The target is PTS sugar transporter subunit IIB from Collinsella aerofaciens.

Target sequence: MAKKKVLFVCATGVATSTVVEEKVIEYCKERGIDADFDQRNVASIAQIGEDFDLIVSTCQVTSQVSTPIVNGLPILTGFGDAAVYAKIAEILTA

Starting nanobody, numbered sequentially along the chain: QVQLQESGGGVVGPGGSLRLACAFSGRTSGISSMAWFRQTPGEERDFVAAIDMAGGLPSYGDFVEGRFTITRDNAKNTVNLQMNFLKPEDTADYYCAAKLPVTERLEKVYWGQGTQVTVSS

Predicted structure:
């Protein structure tokens, strides 16, 4: 069983991706989803994004990668987050 | 206690614009985020837009498709929703919500009474 890898990105040093990462980690733990998590600046996507199974972003991503990208801002606010969590779970358990 | 009062709803033709406002009052210093939802009879509330109160970062439901803009006005203690290019499917009661963290793991959500938006030809 290969672990899925999740990349959290934000523009530059913004704490919003850290809050989102903490919430996604807890969601995965509660549901028994085993994944590895990493956090980088959005600029890193061009170099390393293809190494990940999912990218969760709190900023606009202009890089072209095949890795699925989801908007993490609904997780930050806690409004509209159920649909984002459902998409994350779908990708990580596929 | 947090009180929320929506305003700005009304009737408009397709392609029209409306600006909703949510005035918040009471013990407002702890509000972490605010949002707009909408609801048609017999359906669950649909997420429209949210704003993080510390950083002002907006997010939107997929159906918004760039047509709506959520902003906050700290001077007036309002959160506003500018709705452009309205479609008949945007017809709904629009509700403001505010989230207030109580503890690390517990938060309270306050809701307004709603304002009706009707888009009809």
């Amino acid at each position: 069983m290969a672990k899925k890898k999740v990349l959290f990105v934000c523009a530059t040093g913004v704490a919003t991706s850290t809050v989102v990462e903490e919430k996604v980690i807890e969601y995965c733990k509660e549901r028994g989803i085993d994944a590895d998590f990493d956090q980088r600046n959005v600029a890193s996507i061009a170099q390393i994004g293809e190494d990940f199974d999912l990218i969760v972003s709190t900023c606009q991503v202009t890089s072209q990668v095949s890795t699925p990208i989801v908007n993490g801002l609904p997780i930050l606010t806690g409004f509209g987050d159920a649909a984002v969590y459902a998409k994350i779970a779908e990708i990580l358990t596929a | 206690q947090v009180q929320l009062q929506e305003s700005g709803g009304g009737v408009v033709g397709p392609g029209g614009s409306l600006r909703l406002a949510c005035a918040f009052s009471g013990r407002t210093s702890g509000i972490s985020s605010m949002a707009w939802f909408r609801q048609t009879p017999g359906e669950e509330r649909d997420f429209v837009a949210a704003i993080d109160m510390a950083g002002g970062l907006p997010s939107y439901g997929d159906f918004v498709e760039g047509r709506f803009t959520i902003t906050r006005d700290n001077a007036k203690n309002t959160v506003n929703l500018q709705m452009n290019f309205l479609k008949p499917e945007d017809t709904a009661d629009y509700y403001c919500a505010a989230k207030l963290p109580v503890t690390e793991r517990l938060e309270k959500v306050y809701w307004g009474q709603g304002t009706q938006v009707t888009v009809s030809s």

Nothing here is measured in a lab: every structure and every outcome is computed by a model.

Can a mutant with S to D at position 59, in CDR2, out-bind the starting design, our first reference?

Prediction: No, it falls short. Neither binder has a dependable modelled pose, so no contact explains the cost of adding a negative charge.

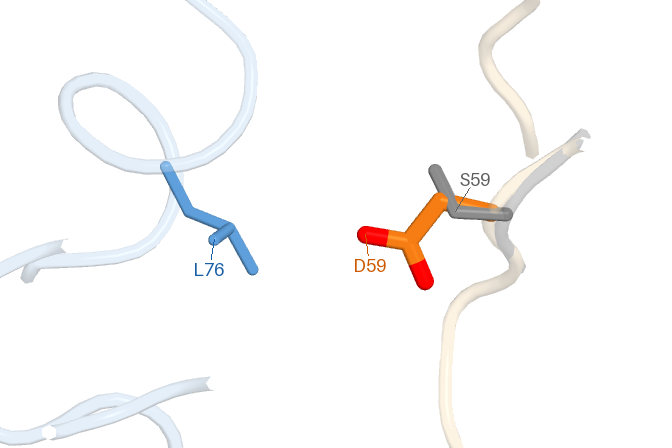
S to D at position 59 near target L76, with the old binder laid onto the new pose; in close-ups the old side chain is gray, the new one orange and target residues blue. In every panel, a dashed line is a polar contact in that particular model; some don't hold up in repeat predictions, and the text doesn't count them.

Would one expect K to Y at position 99, in CDR3, to weaken binding relative to the reference?

Prediction: Yes, weaker binding is expected. An aromatic ring replaces a flexible, charged chain, but placement on the target stays uncertain and the cause is unclear.

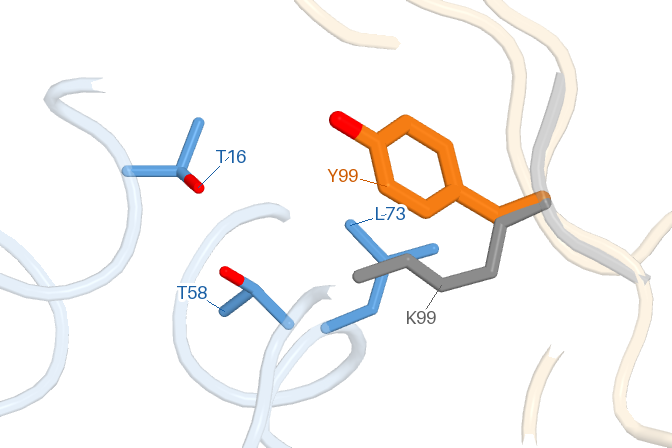
K to Y at position 99 with target T16, T58 and L73, the old binder laid onto the new pose.

Suppose the reference had I to E at position 51, in CDR2. Would it become a poorer binder?

Prediction: Yes, a poorer one. Again there is no reliable pose to read. This position usually faces a nanobody's core, where a charge could be disruptive.

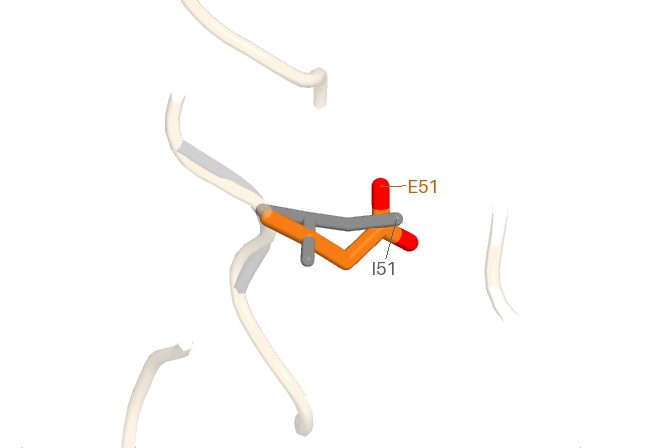
I to E at position 51, the old binder laid onto the new pose, with no target residue close enough to draw.

Would a mutant with S to N at position 59 outcompete the reference?

Prediction: Yes, plausibly it would, and it becomes the reference. A credible pose now emerges. The binder's N59 rests against target L73 and P74 and hydrogen bonds to target T77 and the backbone of F79. Its neutral amide can both donate and accept hydrogen bonds, which may explain why it suits a site where the shorter serine and the charged aspartate do not.

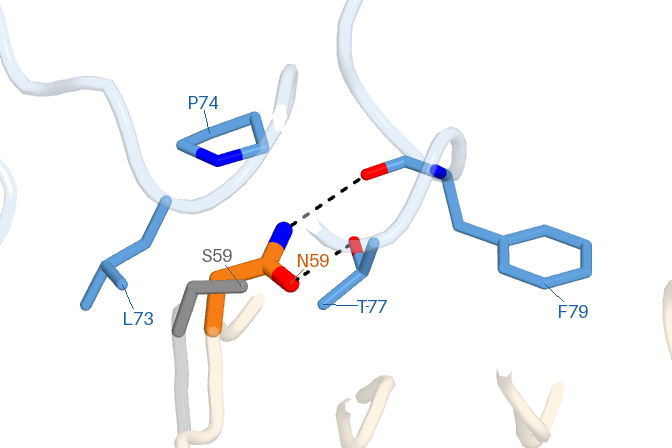
S to N at position 59 with target L73, P74, T77 and F79.

If I may ask, do M to E at position 34 (CDR1) and A to L at position 50 (CDR2) together loosen the reference's hold?

Prediction: Yes, the hold is greatly reduced, and the pose becomes uncertain. In the reference, the binder's M34 only grazes target F79, while its A50 sits against target T77 and F79. Leucine may crowd that spot, or glutamate may unsettle the fold; the pair cannot tell us which.

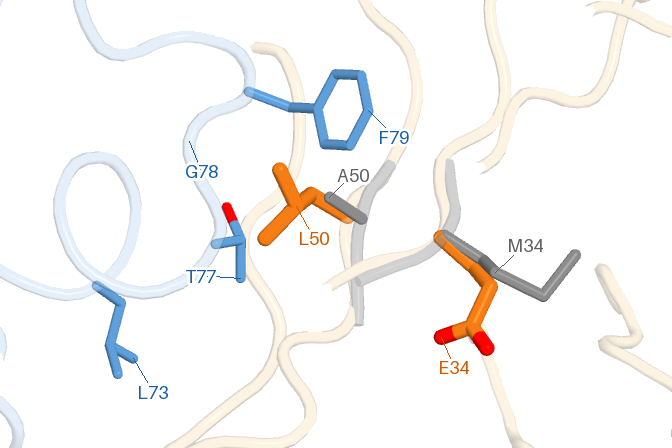
M to E at position 34 and A to L at position 50, laid onto the earlier pose, with target L73, T77, G78 and F79.

Can a mutant with S to T at position 33, in CDR1, out-bind the reference?

Prediction: No, it binds less well. The binder's S33 hydrogen bonds to the backbone of target T77 and nestles against T77 and F79. Threonine keeps only the F79 contact, in a different pose. The hydroxyl is still there, so the extra methyl group is the likely obstacle.

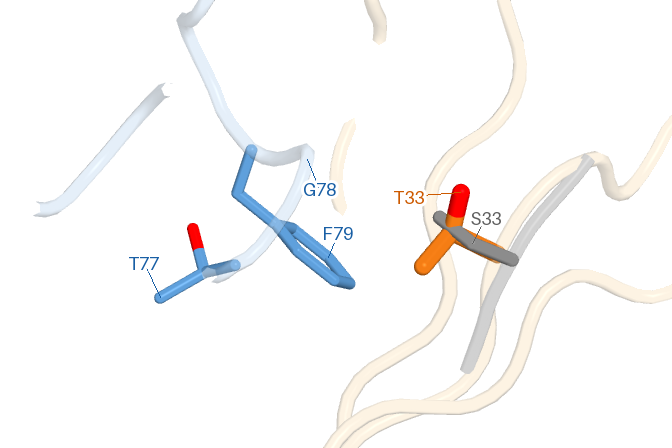
S to T at position 33 with target T77, G78 and F79, the old binder laid onto the new pose.

Would one anticipate weaker binding than the reference's from M to I at position 34 plus K to M at position 99?

Prediction: Yes, weaker binding is anticipated. The pose shifts, and the binder's position 34 loses its faint touch on target F79. Its K99 lies against F79 and hydrogen bonds to the backbone of target G78, whereas M99 meets target L73 and T77. Methionine lacks lysine's hydrogen-bonding tip, but either change could be responsible.

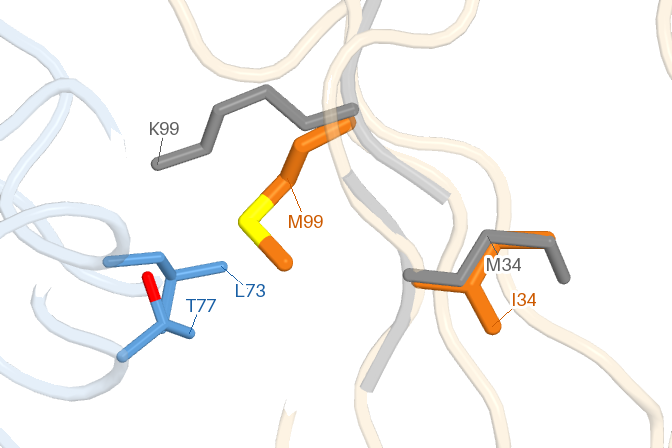
M to I at position 34 and K to M at position 99 with target L73 and T77, the old binder laid onto the new pose.

Suppose G to L at position 55 (CDR2) and V to T at position 109 (CDR3) were both present. Would the binder be poorer?

Prediction: No, better, and this mutant is the new reference. Neither original residue touches the target consistently. Now the binder's L55 brushes target V14 and T16, and its T109 brushes target F79. Meanwhile, binder L57 loses target T16 and L76, and binder K99 trades its hydrogen bond to target G78 for packing. These mixed shifts do not clearly explain the gain, and neither change can claim it alone.

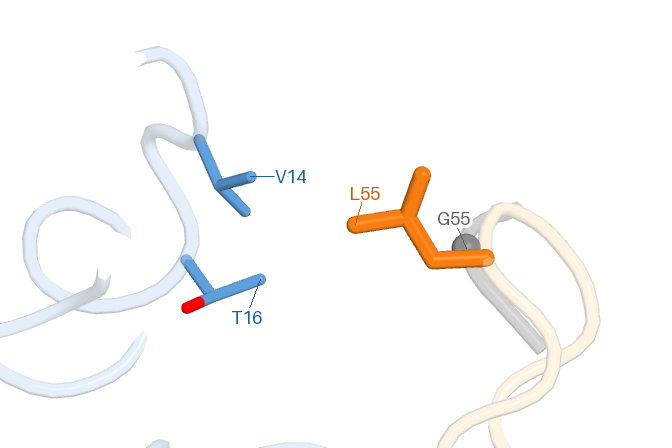
G to L at position 55 with target V14 and T16.

Would a mutant with A to Y at position 50 and N to V at position 59 outcompete the reference?

Prediction: No, it would likely lose by a wide margin. No trustworthy pose remains. Valine cannot make the side-chain hydrogen bonds that asparagine offers target T77 and F79, and tyrosine may be too big for alanine's place beside those same residues. Either could do the damage.

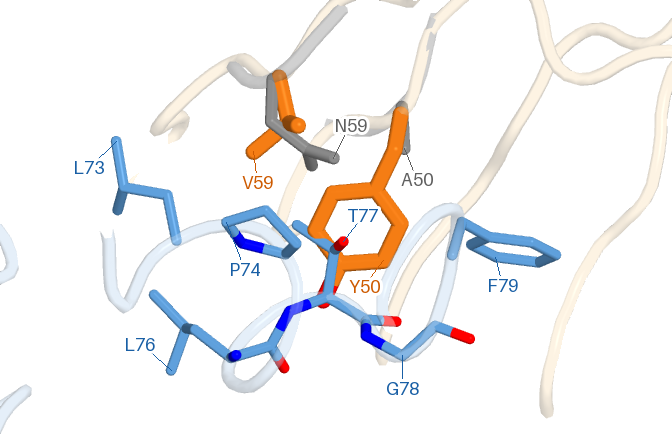
A to Y at position 50 and N to V at position 59, laid onto the earlier pose, with target L73, P74, L76, T77, G78 and F79.

May I ask whether N to L at position 59, on its own, reduces the reference's hold?

Prediction: Yes, sharply, and the model can no longer place the binder with confidence. Leucine is close to asparagine in size and could in principle pack against target L73 and P74. That points to the hydrogen bonds with target T77 and F79 as what this position needs.

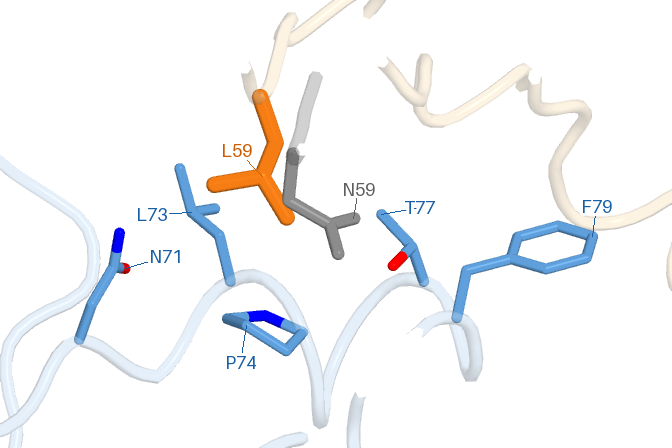
N to L at position 59 with target N71, L73, P74, T77 and F79.

Can a mutant with K to T at position 99 out-bind the reference?

Prediction: No, it falls far short. The binder's K99 lies along target G78 and F79, while threonine scarcely reaches F79. Binder A97 also loses F79, although binder L57 regains target L76. Lysine's long, slender chain probably covers this loop in a way a short, branched one cannot.

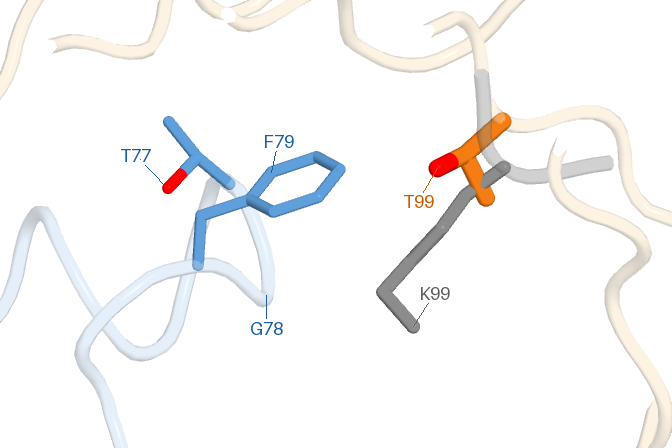
K to T at position 99 with target T77, G78 and F79.

Would one expect D to Y at position 52, in CDR2, to bind less well than the reference?

Prediction: No, better binding is expected, and this becomes the reference. Both the old and the new side chain pack against target L76, so the partner is unchanged. An aromatic ring is presumably better company for that greasy leucine than a charged carboxylate.

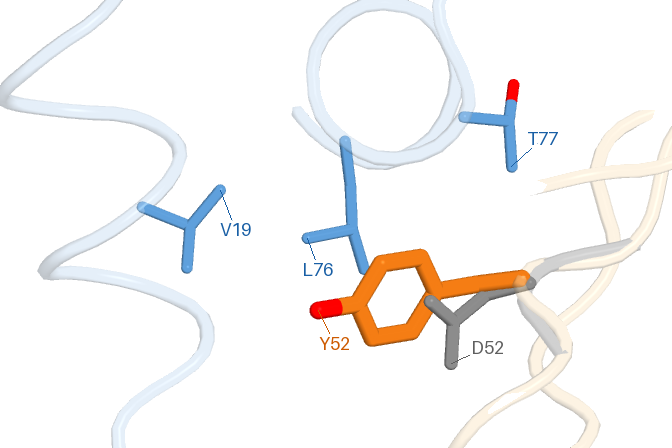
D to Y at position 52 with target V19, L76 and T77.

Suppose the reference had A to M at position 97, in CDR3. Would it become a poorer binder?

Prediction: Yes, a poorer one. Methionine contacts target F79 just as alanine does, while binder K99 switches from packing on target G78 back to hydrogen bonding with its backbone. The contacts give no clear cause, though the larger side chain may crowd the space around F79.

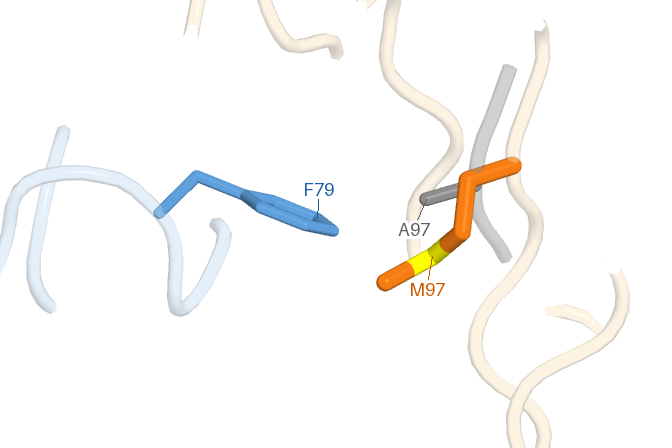
A to M at position 97 with target F79.

Would a mutant with L to G at position 57, in CDR2, outcompete the reference?

Prediction: No, it would probably lose heavily. The binder's L57 packs against target L73, whereas glycine only skims target L73 and T77. Binder Y52 picks up a contact with T77, apparently too little to compensate. Losing the leucine pairing, and perhaps loosening the loop, would account for the drop.

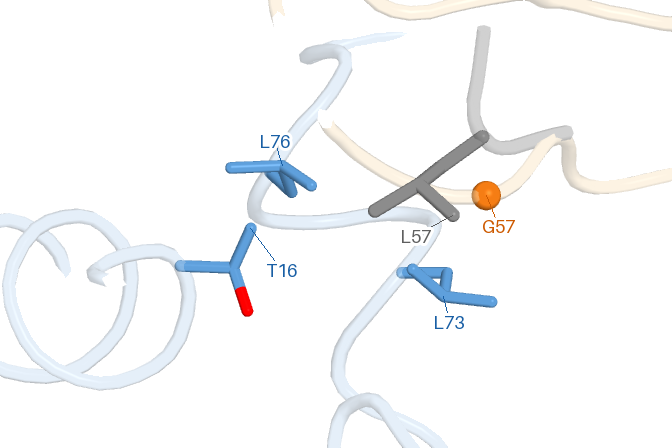
L to G at position 57 with target T16, L73 and L76.

If you don't mind my asking, do S to L at position 33 and N to A at position 59 weaken the reference's hold?

Prediction: Yes, severely, leaving no dependable pose. Both original side chains hydrogen bond to target T77, and N59 also bonds to the backbone of target F79. Neither replacement has a polar group to offer, though their separate costs are unknown.

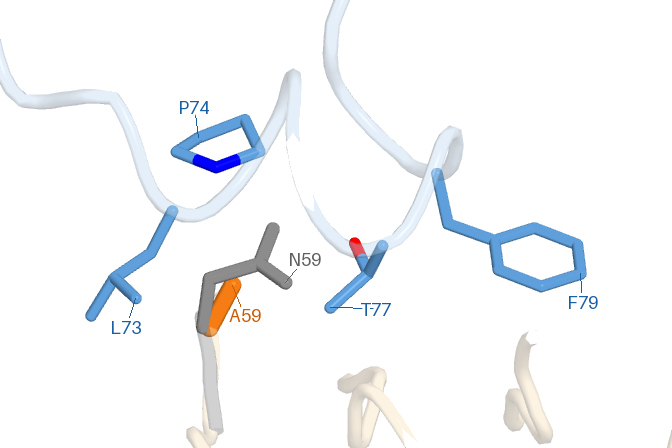
N to A at position 59, laid onto the earlier pose, with target L73, P74, T77 and F79.

Can a mutant with S to W at position 33 out-bind the reference?

Prediction: No, it trails far behind, and its placement is uncertain. Tryptophan removes the hydroxyl that bonds to the backbone of target T77 and puts a large ring system against T77 and F79. Together with the threonine result, this suggests a tight spot with room for little more than serine.

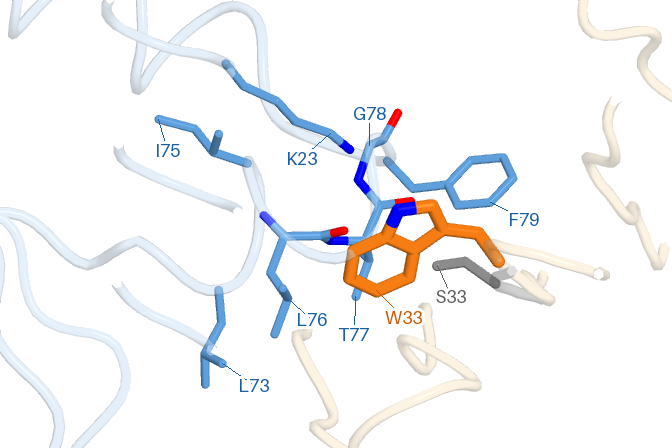
S to W at position 33, laid onto the earlier pose, with target K23, L73, I75, L76, T77, G78 and F79.

The best design overall carries S to N at position 59, G to L at position 55, V to T at position 109 and D to Y at position 52. It is predicted to bind far better than the start, with a confidently modelled interface.

Final sequence: QVQLQESGGGVVGPGGSLRLACAFSGRTSGISSMAWFRQTPGEERDFVAAIYMALGLPNYGDFVEGRFTITRDNAKNTVNLQMNFLKPEDTADYYCAAKLPVTERLEKTYWGQGTQVTVSS

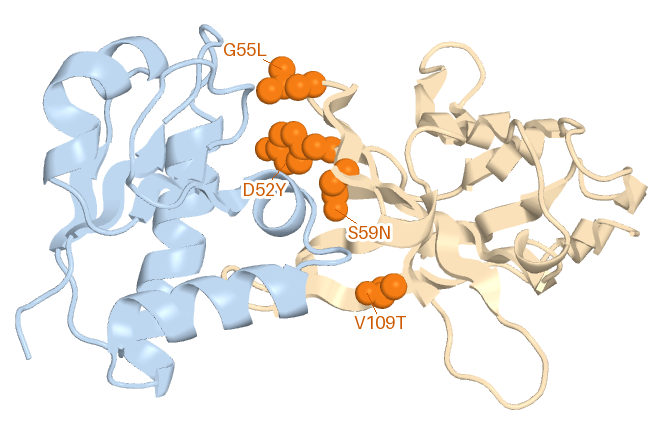
The whole final complex, with the target pale blue, the binder pale orange and side chains that differ from the start as orange spheres.

The predictions favor a binder that grips the target from L73 to G80 and surrounds its F79. That ring meets the binder's small A35, A50 and A97, its framework aromatics F37 and F47, and its K99 and T109. They also favor two precise polar anchors: a neutral amide at position 59, bonding to target T77 and the F79 backbone, and a serine at position 33, bonding to the T77 backbone. Alongside these, the preferred side chains are leucine at position 57 against target L73, tyrosine at position 52 against target L76, and a long lysine at position 99 along target G78 and F79.

The predictions argue against an acidic or purely hydrophobic residue at position 59, extra bulk at positions 33 and 97, and shortening position 57 or 99. Enlarging position 50 also looks risky, though it is only tested alongside other changes.